Client: What is the target?

Consultant: A cysteine protease from the fungus Coemansia, possibly just one domain of it.

Client: The target sequence is: MFSRFKLKIGLDCPFTVASIAREGAGMRLRELHGQWTPNTDCAGGPVDQCYSRNPRFLVRTDQETTVFARLQTPHTDNLPLINVSVFAFDDAVLGEMCASSGSYTNSPQGVATRSTAIGKSGPAEYLVVASTWDHDVDASFVLYFYSEHSVDITPLF

The starting design, a 66-residue minibinder, is: VSWEELARRPLSEDQFEAMFDQNIRQFLAQQGGLTPKQRKRFEPEARESFYIFYLDVRREVRRRRR

Computed backbone of the complex, before any changes:
């Protein structure tokens, strides 16, 4: 536990803790729940035809807003390799991947996208995909979606 | 149903395919555990996977709205 903290000349510096406490400060938060199951909601990364079966959320905004997403698996002893990605999806047309948490990782804090602006040209829709790298994941997840302005979020699962 | 037929959108076919390939390359490049050879080998599978993803989500969204 202590090896995860940065220490300076014998002082305990809570920079990591303060950074977590400041995550999304001043932003609206939507807490969304879901799960991966081995038998019905096959999971898998982008090289797997089952990627389409990962849980996903349709996000709509009426205006430009800064957003970011954090995906966690708080109730899992063996943390799965996970990713959260955001794609433009106006008029049901898949567009640019405008945000991603990057490599699939199993960090205790989960994974997060960088802050990014959505809705730059007015009302827009996006897909947020919560995925695992492996097929046989049995885990519950929490998606923390932060936004400066209100958004509509509809689960598509 | 062919890839070309299903890929048609307001963008030109070439622009849509370029955007699709950009998403695939970006996604694979982010995976630090893959070698360049593995990324090249995985591109066809990822393209197929992303195309299925797009069709499934498009169908689901249209069903819910219509």
């Amino acid at each position: 536990m202590f090896s995860r903290f940065k220490l300076k000349i014998g002082l305990d510096c809570p920079f990591t803790v303060a950074s977590i406490a400041r995550e999304g400060a001043g932003m609206r938060l939507r807490e969304l729940h879901g799960q991966w199951t081995p038998n019905t909601d096959c999971a898998g990364g982008p090289v797997d035809q089952c990627y389409s079966r990962n849980p996903r959320f349709l996000v709509r905004t009426d205006q430009e807003t800064t957003v970011f997403a954090r995906l966690q698996t708080p109730h899992t002893d063996n943390l799965p390799l996970i990713n959260v990605s955001v794609f433009a999806f106006d008029d049901a047309v898949l567009g640019e991947m405008c945000a991603s948490s990057g490599s699939y990782t199993n960090s205790p804090q989960g994974v997060a996208t960088r802050s990014t602006a959505i809705g730059k040209s007015g009302p827009a829709e996006y897909l947020v995909v919560a995925s695992t790298w492996d097929h046989d994941v049995d885990a519950s997840f929490v998606l923390y979606f932060y936004s400066e302005h209100s958004v509509d979020i509809t689960p598509l699962f | 149903v062919s890839w070309e037929e299903l890929a048609r959108r307001p963008l030109s076919e070439d622009q849509f395919e370029a955007m699709f390939d950009q998403n695939i390359r970006q996604f694979l490049a982010q995976q630090g555990g893959l070698t360049p050879k593995q990324r090249k080998r995985f591109e066809p599978e990822a393209r197929e996977s992303f195309y299925i993803f797009y069709l499934d989500v498009r169908r689901e969204v249209r069903r819910r709205r219509r």

Where does it sit?

Consultant: Its second and third helices cover a largely nonpolar patch around target Tyr51, Phe87, Phe89 and Leu127, bordered by loops carrying Pro46, Leu94, Met97 and Tyr104. All structures and effects on binding here come from computation, not experiment.

Client: What does p.Phe53Leu do in the binder's third helix?

Consultant: It is predicted to be advantageous and becomes the incumbent, the best design so far. Phenylalanine touches target Tyr51, Ser52, Phe87, Leu94, Leu127 and Val129. Leucine keeps Tyr51, Ser52 and Leu127 and adds Arg56, while binder Tyr54 gains a hydrogen bond to the target's Asp91 backbone. A smaller hydrophobic residue may let the helix settle better.

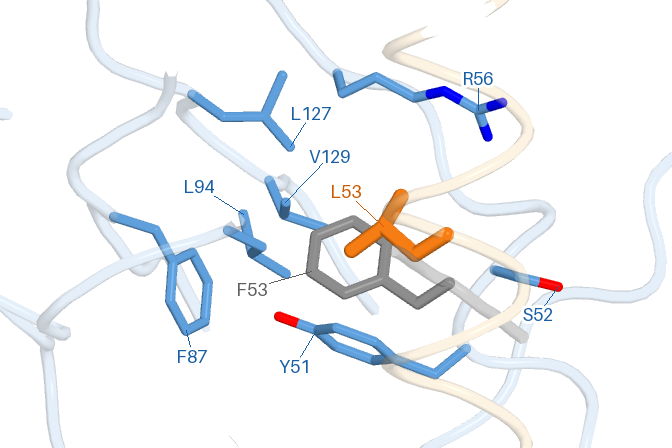
p.Phe53Leu near target Tyr51, Phe87 and Leu127, with the old side chain gray, the new one orange and target residues blue. These views use one predicted model apiece and draw its polar contacts as dashes; the text counts only contacts that most of the models share.

Client: And p.Leu53Glu?

Consultant: This is predicted to be severely damaging, with no reliable placement on the target. Glutamate would put a charge where leucine meets target Tyr51 and Leu127. Shedding its water probably costs more than nearby target Arg56 can repay.

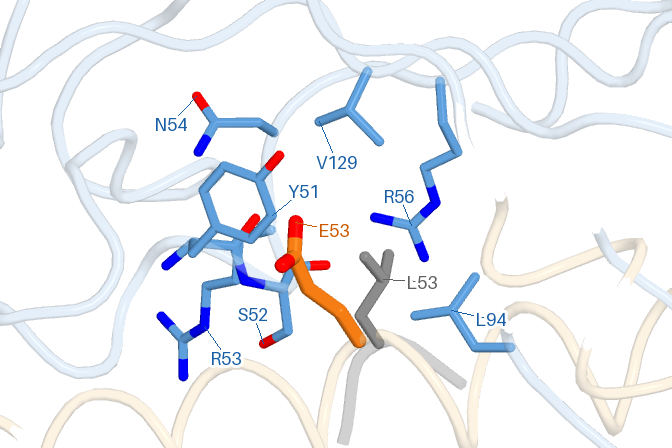
p.Leu53Glu overlaid on the earlier pose, near target Tyr51 and Arg56.

Client: What about p.Gly32Thr, in the loop after the second helix?

Consultant: The mutation is predicted to be advantageous and joins Leu53 in the incumbent. Glycine hydrogen-bonds to target Ser103 through its backbone. Threonine keeps that bond and adds another with its hydroxyl; it may also steady the loop.

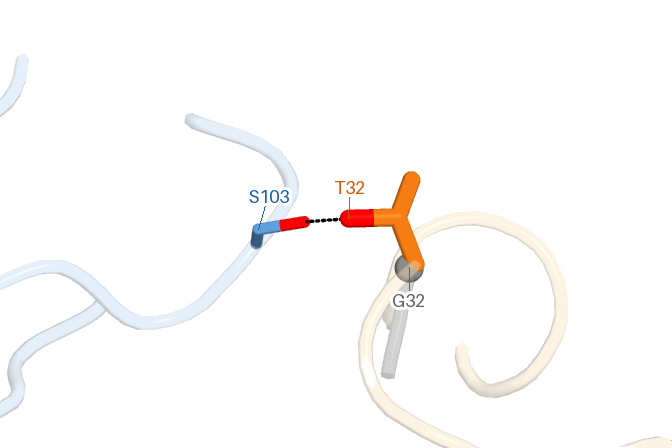
p.Gly32Thr beside target Ser103.

Client: How does p.Tyr54Arg fare?

Consultant: It is predicted to be highly damaging, leaving no convincing complex. The tyrosine lies against target Phe89 and the loop from Asp91 to Leu94, hydrogen-bonding to the Asp91 backbone. Arginine presumably cannot replace that broad ring surface, even with an acidic partner nearby.

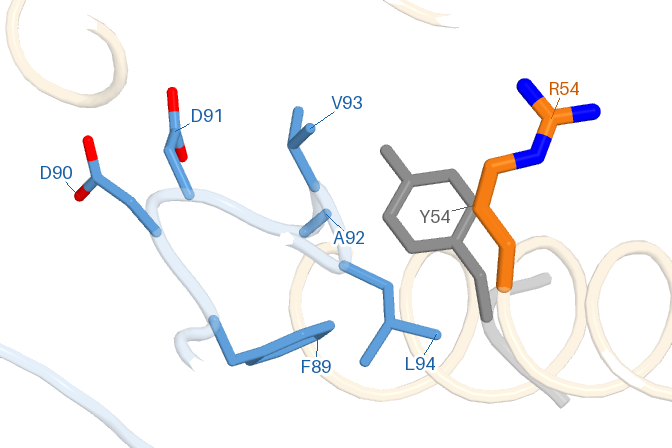
p.Tyr54Arg with target Phe89, Asp91, Val93 and Leu94.

Client: What happens with p.Leu53Thr?

Consultant: Heavy damage is predicted, and the binder's position becomes uncertain. Threonine is shorter, more polar and less suited to a helix than leucine, so it probably fails to fill the space between target Tyr51 and Leu127.

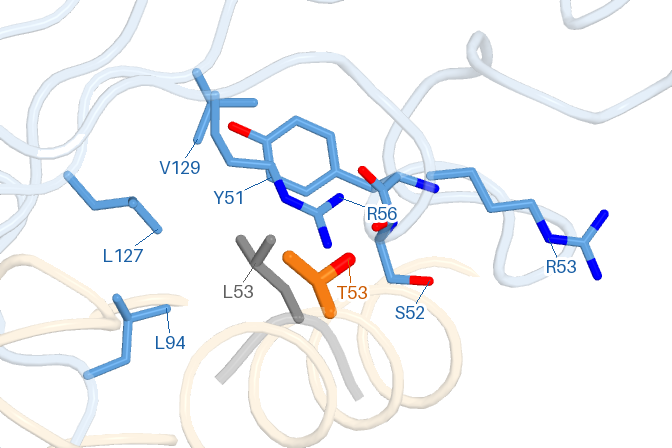
p.Leu53Thr superimposed on the earlier pose, near target Tyr51 and Leu127.

Client: And p.Phe50Pro, in the same helix?

Consultant: That is predicted to be very damaging; no dependable arrangement emerges. Phenylalanine nestles against target Tyr51, Phe87 and Leu94. Proline removes the aromatic ring and lacks the backbone NH a helix needs, so packing and helix shape may both suffer.

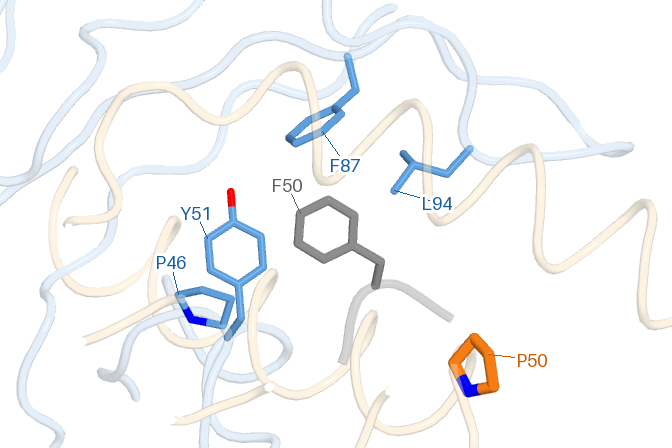
p.Phe50Pro laid over the earlier pose, with target Tyr51, Phe87 and Leu94.

Client: What does p.Arg58Trp do?

Consultant: It is predicted to be strongly damaging. Arginine only grazes target Phe89 and Asp91, and tryptophan only grazes Phe89 and Ala92. Elsewhere, binder Phe20 and Phe50 lose target Val93 and Leu94 respectively, and binder Asn23 loses a hydrogen bond. The bulky ring may disturb the fit along that loop without finding a pocket.

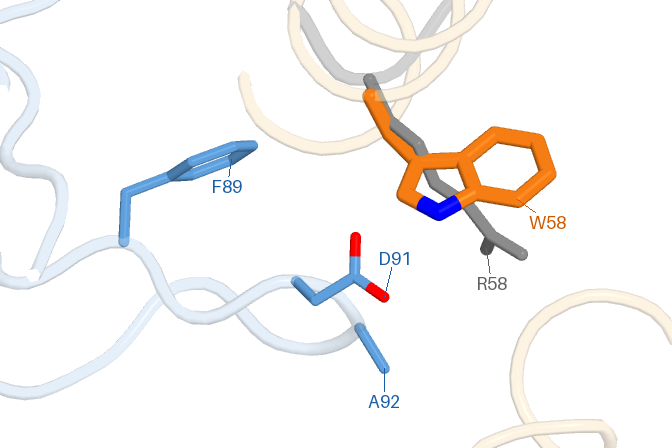
p.Arg58Trp near target Phe89, Asp91 and Ala92.

Client: What about p.Glu48Ile?

Consultant: The variant is predicted to be severely damaging, with no trustworthy docking. The glutamate merely brushes target Gln49, so its contacts do not explain the result.

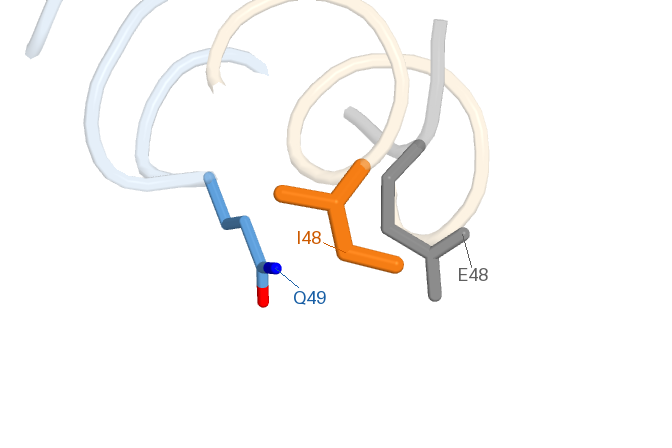
p.Glu48Ile placed on the earlier pose, beside target Gln49.

Client: And p.Ala46Met, also in the third helix?

Consultant: This is predicted to be strongly advantageous, and the incumbent now carries Thr32, Met46 and Leu53. Alanine touches target Pro46 and shares a backbone hydrogen bond with it. Methionine loses the bond but reaches both Pro46 and Tyr51, probably filling space that alanine leaves empty. Binder Phe16 and Phe20 also shift off target Val93, the former onto Leu94 and the latter onto Phe87 and Gly95.

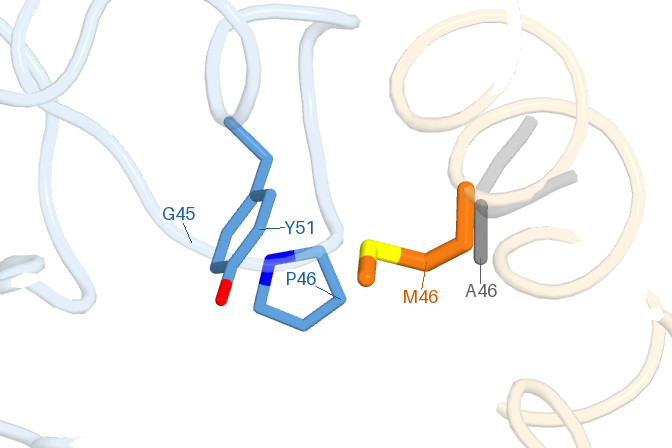
p.Ala46Met with target Gly45, Pro46 and Tyr51.

Client: How does p.Leu53His compare?

Consultant: It is predicted to be highly damaging, and no credible complex forms. Leucine now contacts target Leu94 as well as Tyr51, Ser52, Arg56 and Leu127. Since phenylalanine can occupy this spot, histidine's polarity is a likelier problem than its ring shape.

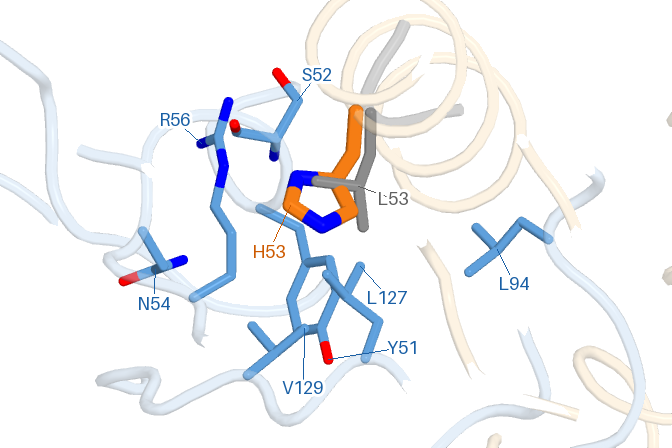
p.Leu53His overlaid on the earlier pose, among target Tyr51, Leu94 and Leu127.

Client: What about p.Leu28Gly, in the second helix?

Consultant: It is predicted to be damaging, though not drastically. Leucine rests on target Pro46, whereas glycine makes no lasting contact. Binder Phe42 also loses target Val47 and Trp133, although binder Gln38 picks up Val47. The leucine plausibly supports this edge of the interface.

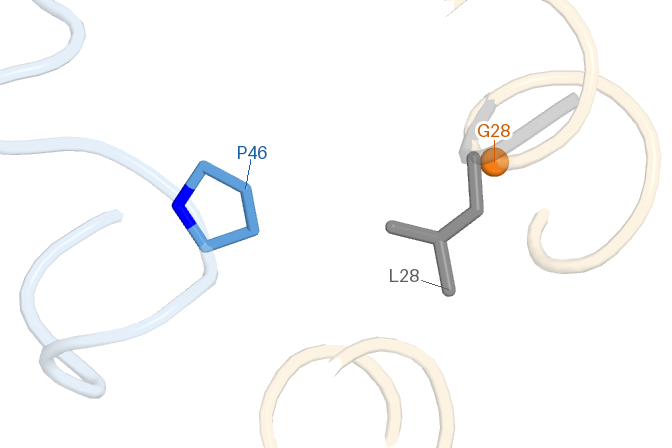
p.Leu28Gly beside target Pro46.

Client: And p.Gln26Asn?

Consultant: This one is predicted to be tolerated, with no real change, so the incumbent stays. Glutamine leans on target Met97, which the shorter asparagine scarcely reaches, while binder Gln30 gains a backbone hydrogen bond to target Ser103. The Met97 contact seems dispensable at this position.

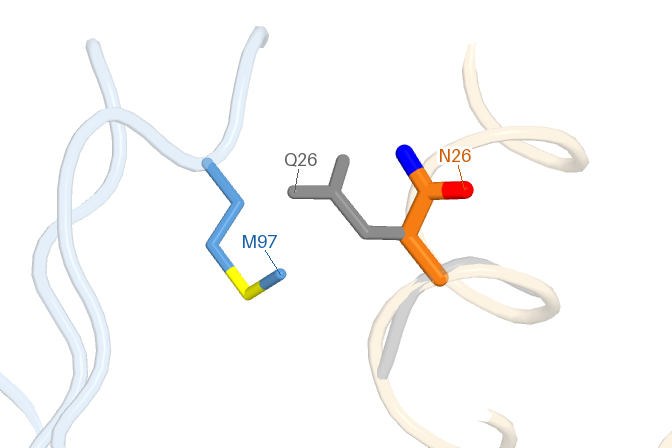
p.Gln26Asn beside target Met97.

Client: What does p.Ser49Pro do?

Consultant: The mutation is predicted to be very damaging. Both residues touch target Gln49, but binder Phe16 slips from target Leu94 back to Val93, and binder Phe20 loses target Phe87 and Gly95. Proline may distort the third helix and so shift the whole binder.

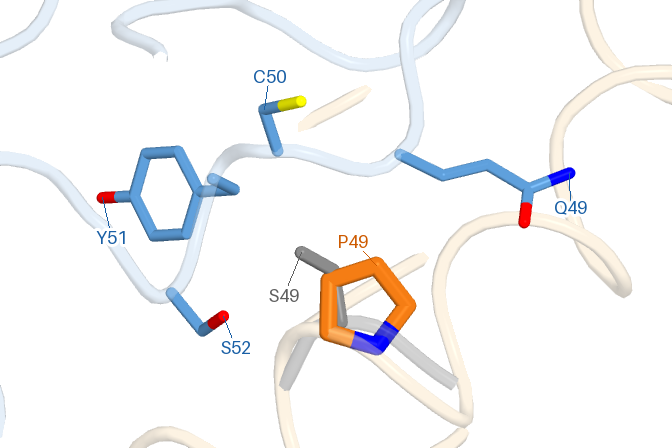
p.Ser49Pro near target Gln49, Cys50 and Tyr51.

Client: What about p.Phe20Pro?

Consultant: A large, damaging effect is predicted. Phenylalanine covers target Phe87, Leu94 and Gly95; proline retains only Gly95, and binder Phe16 loses Leu94 too. Binder Tyr54 gains contacts, apparently too little to offset a missing ring and a probably strained second helix.

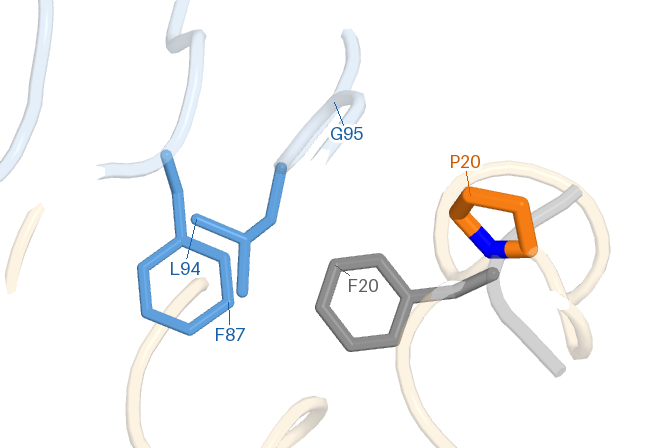
p.Phe20Pro with target Phe87, Leu94 and Gly95.

Client: And p.Asn23Arg?

Consultant: It is predicted to be severely damaging, leaving the binder without a settled position. Asparagine hydrogen-bonds to the backbone of target Gly95 and Met97 and touches Glu96. Its short amide suits that close approach, which the much longer arginine probably cannot reproduce.

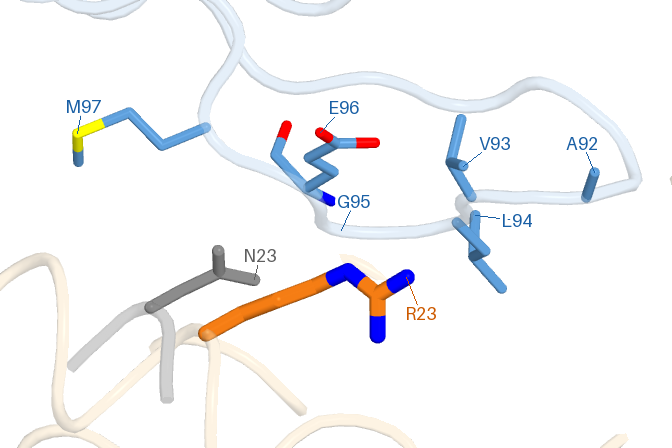
p.Asn23Arg near target Gly95, Glu96 and Met97.

Client: How does p.Glu45Gly fare?

Consultant: It is predicted to be tolerated, about level with the incumbent, and is not kept. Glutamate hydrogen-bonds to the target's Asp48 backbone and touches its Gln49; glycine barely meets Gln49. Those peripheral contacts may be worth little, or small gains elsewhere, such as binder Val61 reaching target Leu58, may compensate.

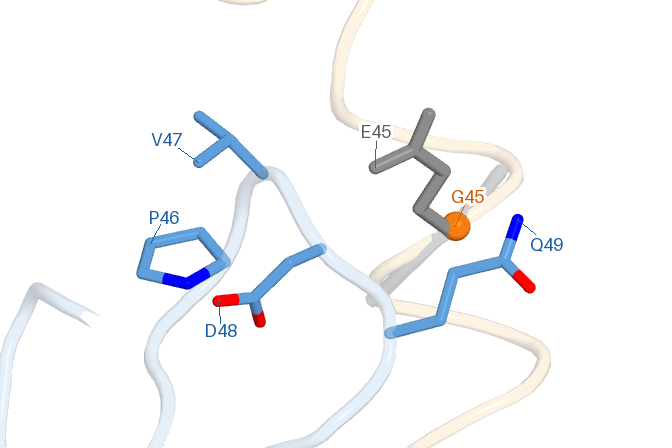
p.Glu45Gly near target Asp48 and Gln49.

Client: What happens with p.Phe50Tyr?

Consultant: The variant is predicted to be strongly damaging. Either ring contacts target Tyr51 and Phe87, but with tyrosine, binder Phe20, Asn23 and Gln26 lose their packing against target Phe87, Glu96 and Met97 respectively. The added hydroxyl may lack room and push the second helix away.

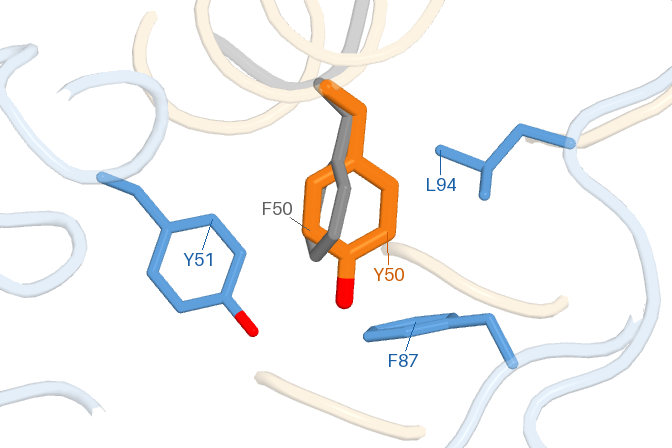
p.Phe50Tyr among target Tyr51, Phe87 and Leu94.

Client: And p.Gln31Val, in the loop?

Consultant: That is predicted to be highly damaging. Glutamine hydrogen-bonds to the backbone of target Gly102 and Tyr104. Valine touches Tyr104 and Met97 but cannot make those bonds, and binder Asn23 loses its bonds to target Gly95 and Met97 as well. New nonpolar contacts seem a poor exchange for this polar anchoring.

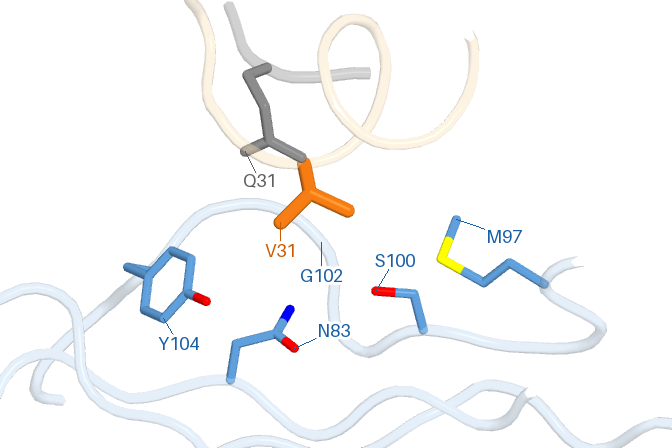
p.Gln31Val near target Met97, Gly102 and Tyr104, with the old binder laid onto the new pose.

Client: What about p.Arg65Lys, near the C-terminus?

Consultant: It is predicted to be tolerated, with essentially no effect, so arginine stays. Both residues form a salt bridge with target Glu125, suggesting that either positive side chain serves.

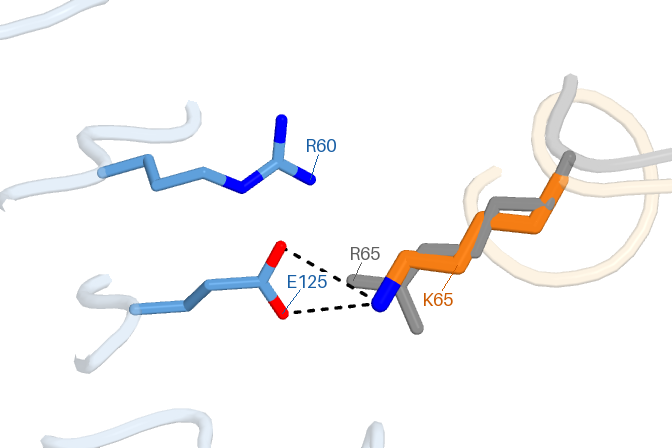
p.Arg65Lys near target Arg60 and Glu125.

Client: Which design is best overall?

Consultant: The one carrying p.Gly32Thr/p.Ala46Met/p.Phe53Leu. It is predicted to bind far better than the start, with a confidently modelled interface.

Its sequence is: VSWEELARRPLSEDQFEAMFDQNIRQFLAQQTGLTPKQRKRFEPEMRESFYILYLDVRREVRRRRR

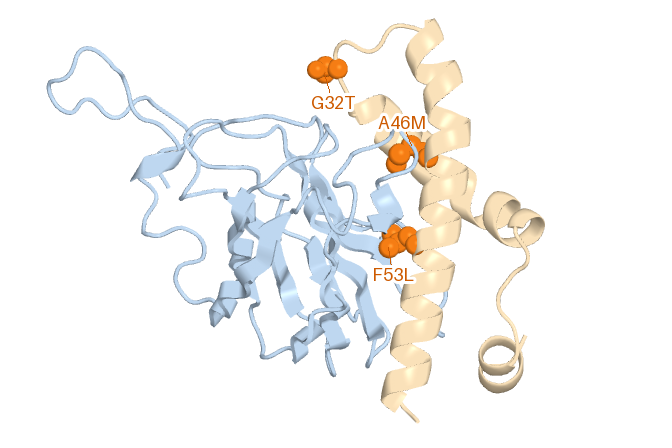
The final complex, with the target pale blue, the binder pale orange and the changed side chains as orange spheres.

Client: So what does this target want from a binder?

Consultant: The predictions favor a closely fitted nonpolar center. That means methionine at binder position 46 against target Pro46 and Tyr51, leucine at 53 against Tyr51 and Leu127, phenylalanines at 20 and 50 against Phe87, and tyrosine at 54 along Val93 and Leu94. Binder Leu28 adds support over target Pro46.

Beside that center, they favor neutral hydrogen-bonding side chains: binder Asn23 and Gln31 for the target's exposed loop backbone, and binder Thr32 for target Ser103. Binder positions 26, 45 and 65 accept the substitutions tried, the last keeping its positive charge.

They disfavor polar or charged residues at binder position 53, arginine at 23 or 54, valine at 31, an added hydroxyl at 50, and proline in the contacting helices. Light contact is no guarantee of freedom either, since isoleucine at 48 and tryptophan at 58 are both predicted to be very damaging.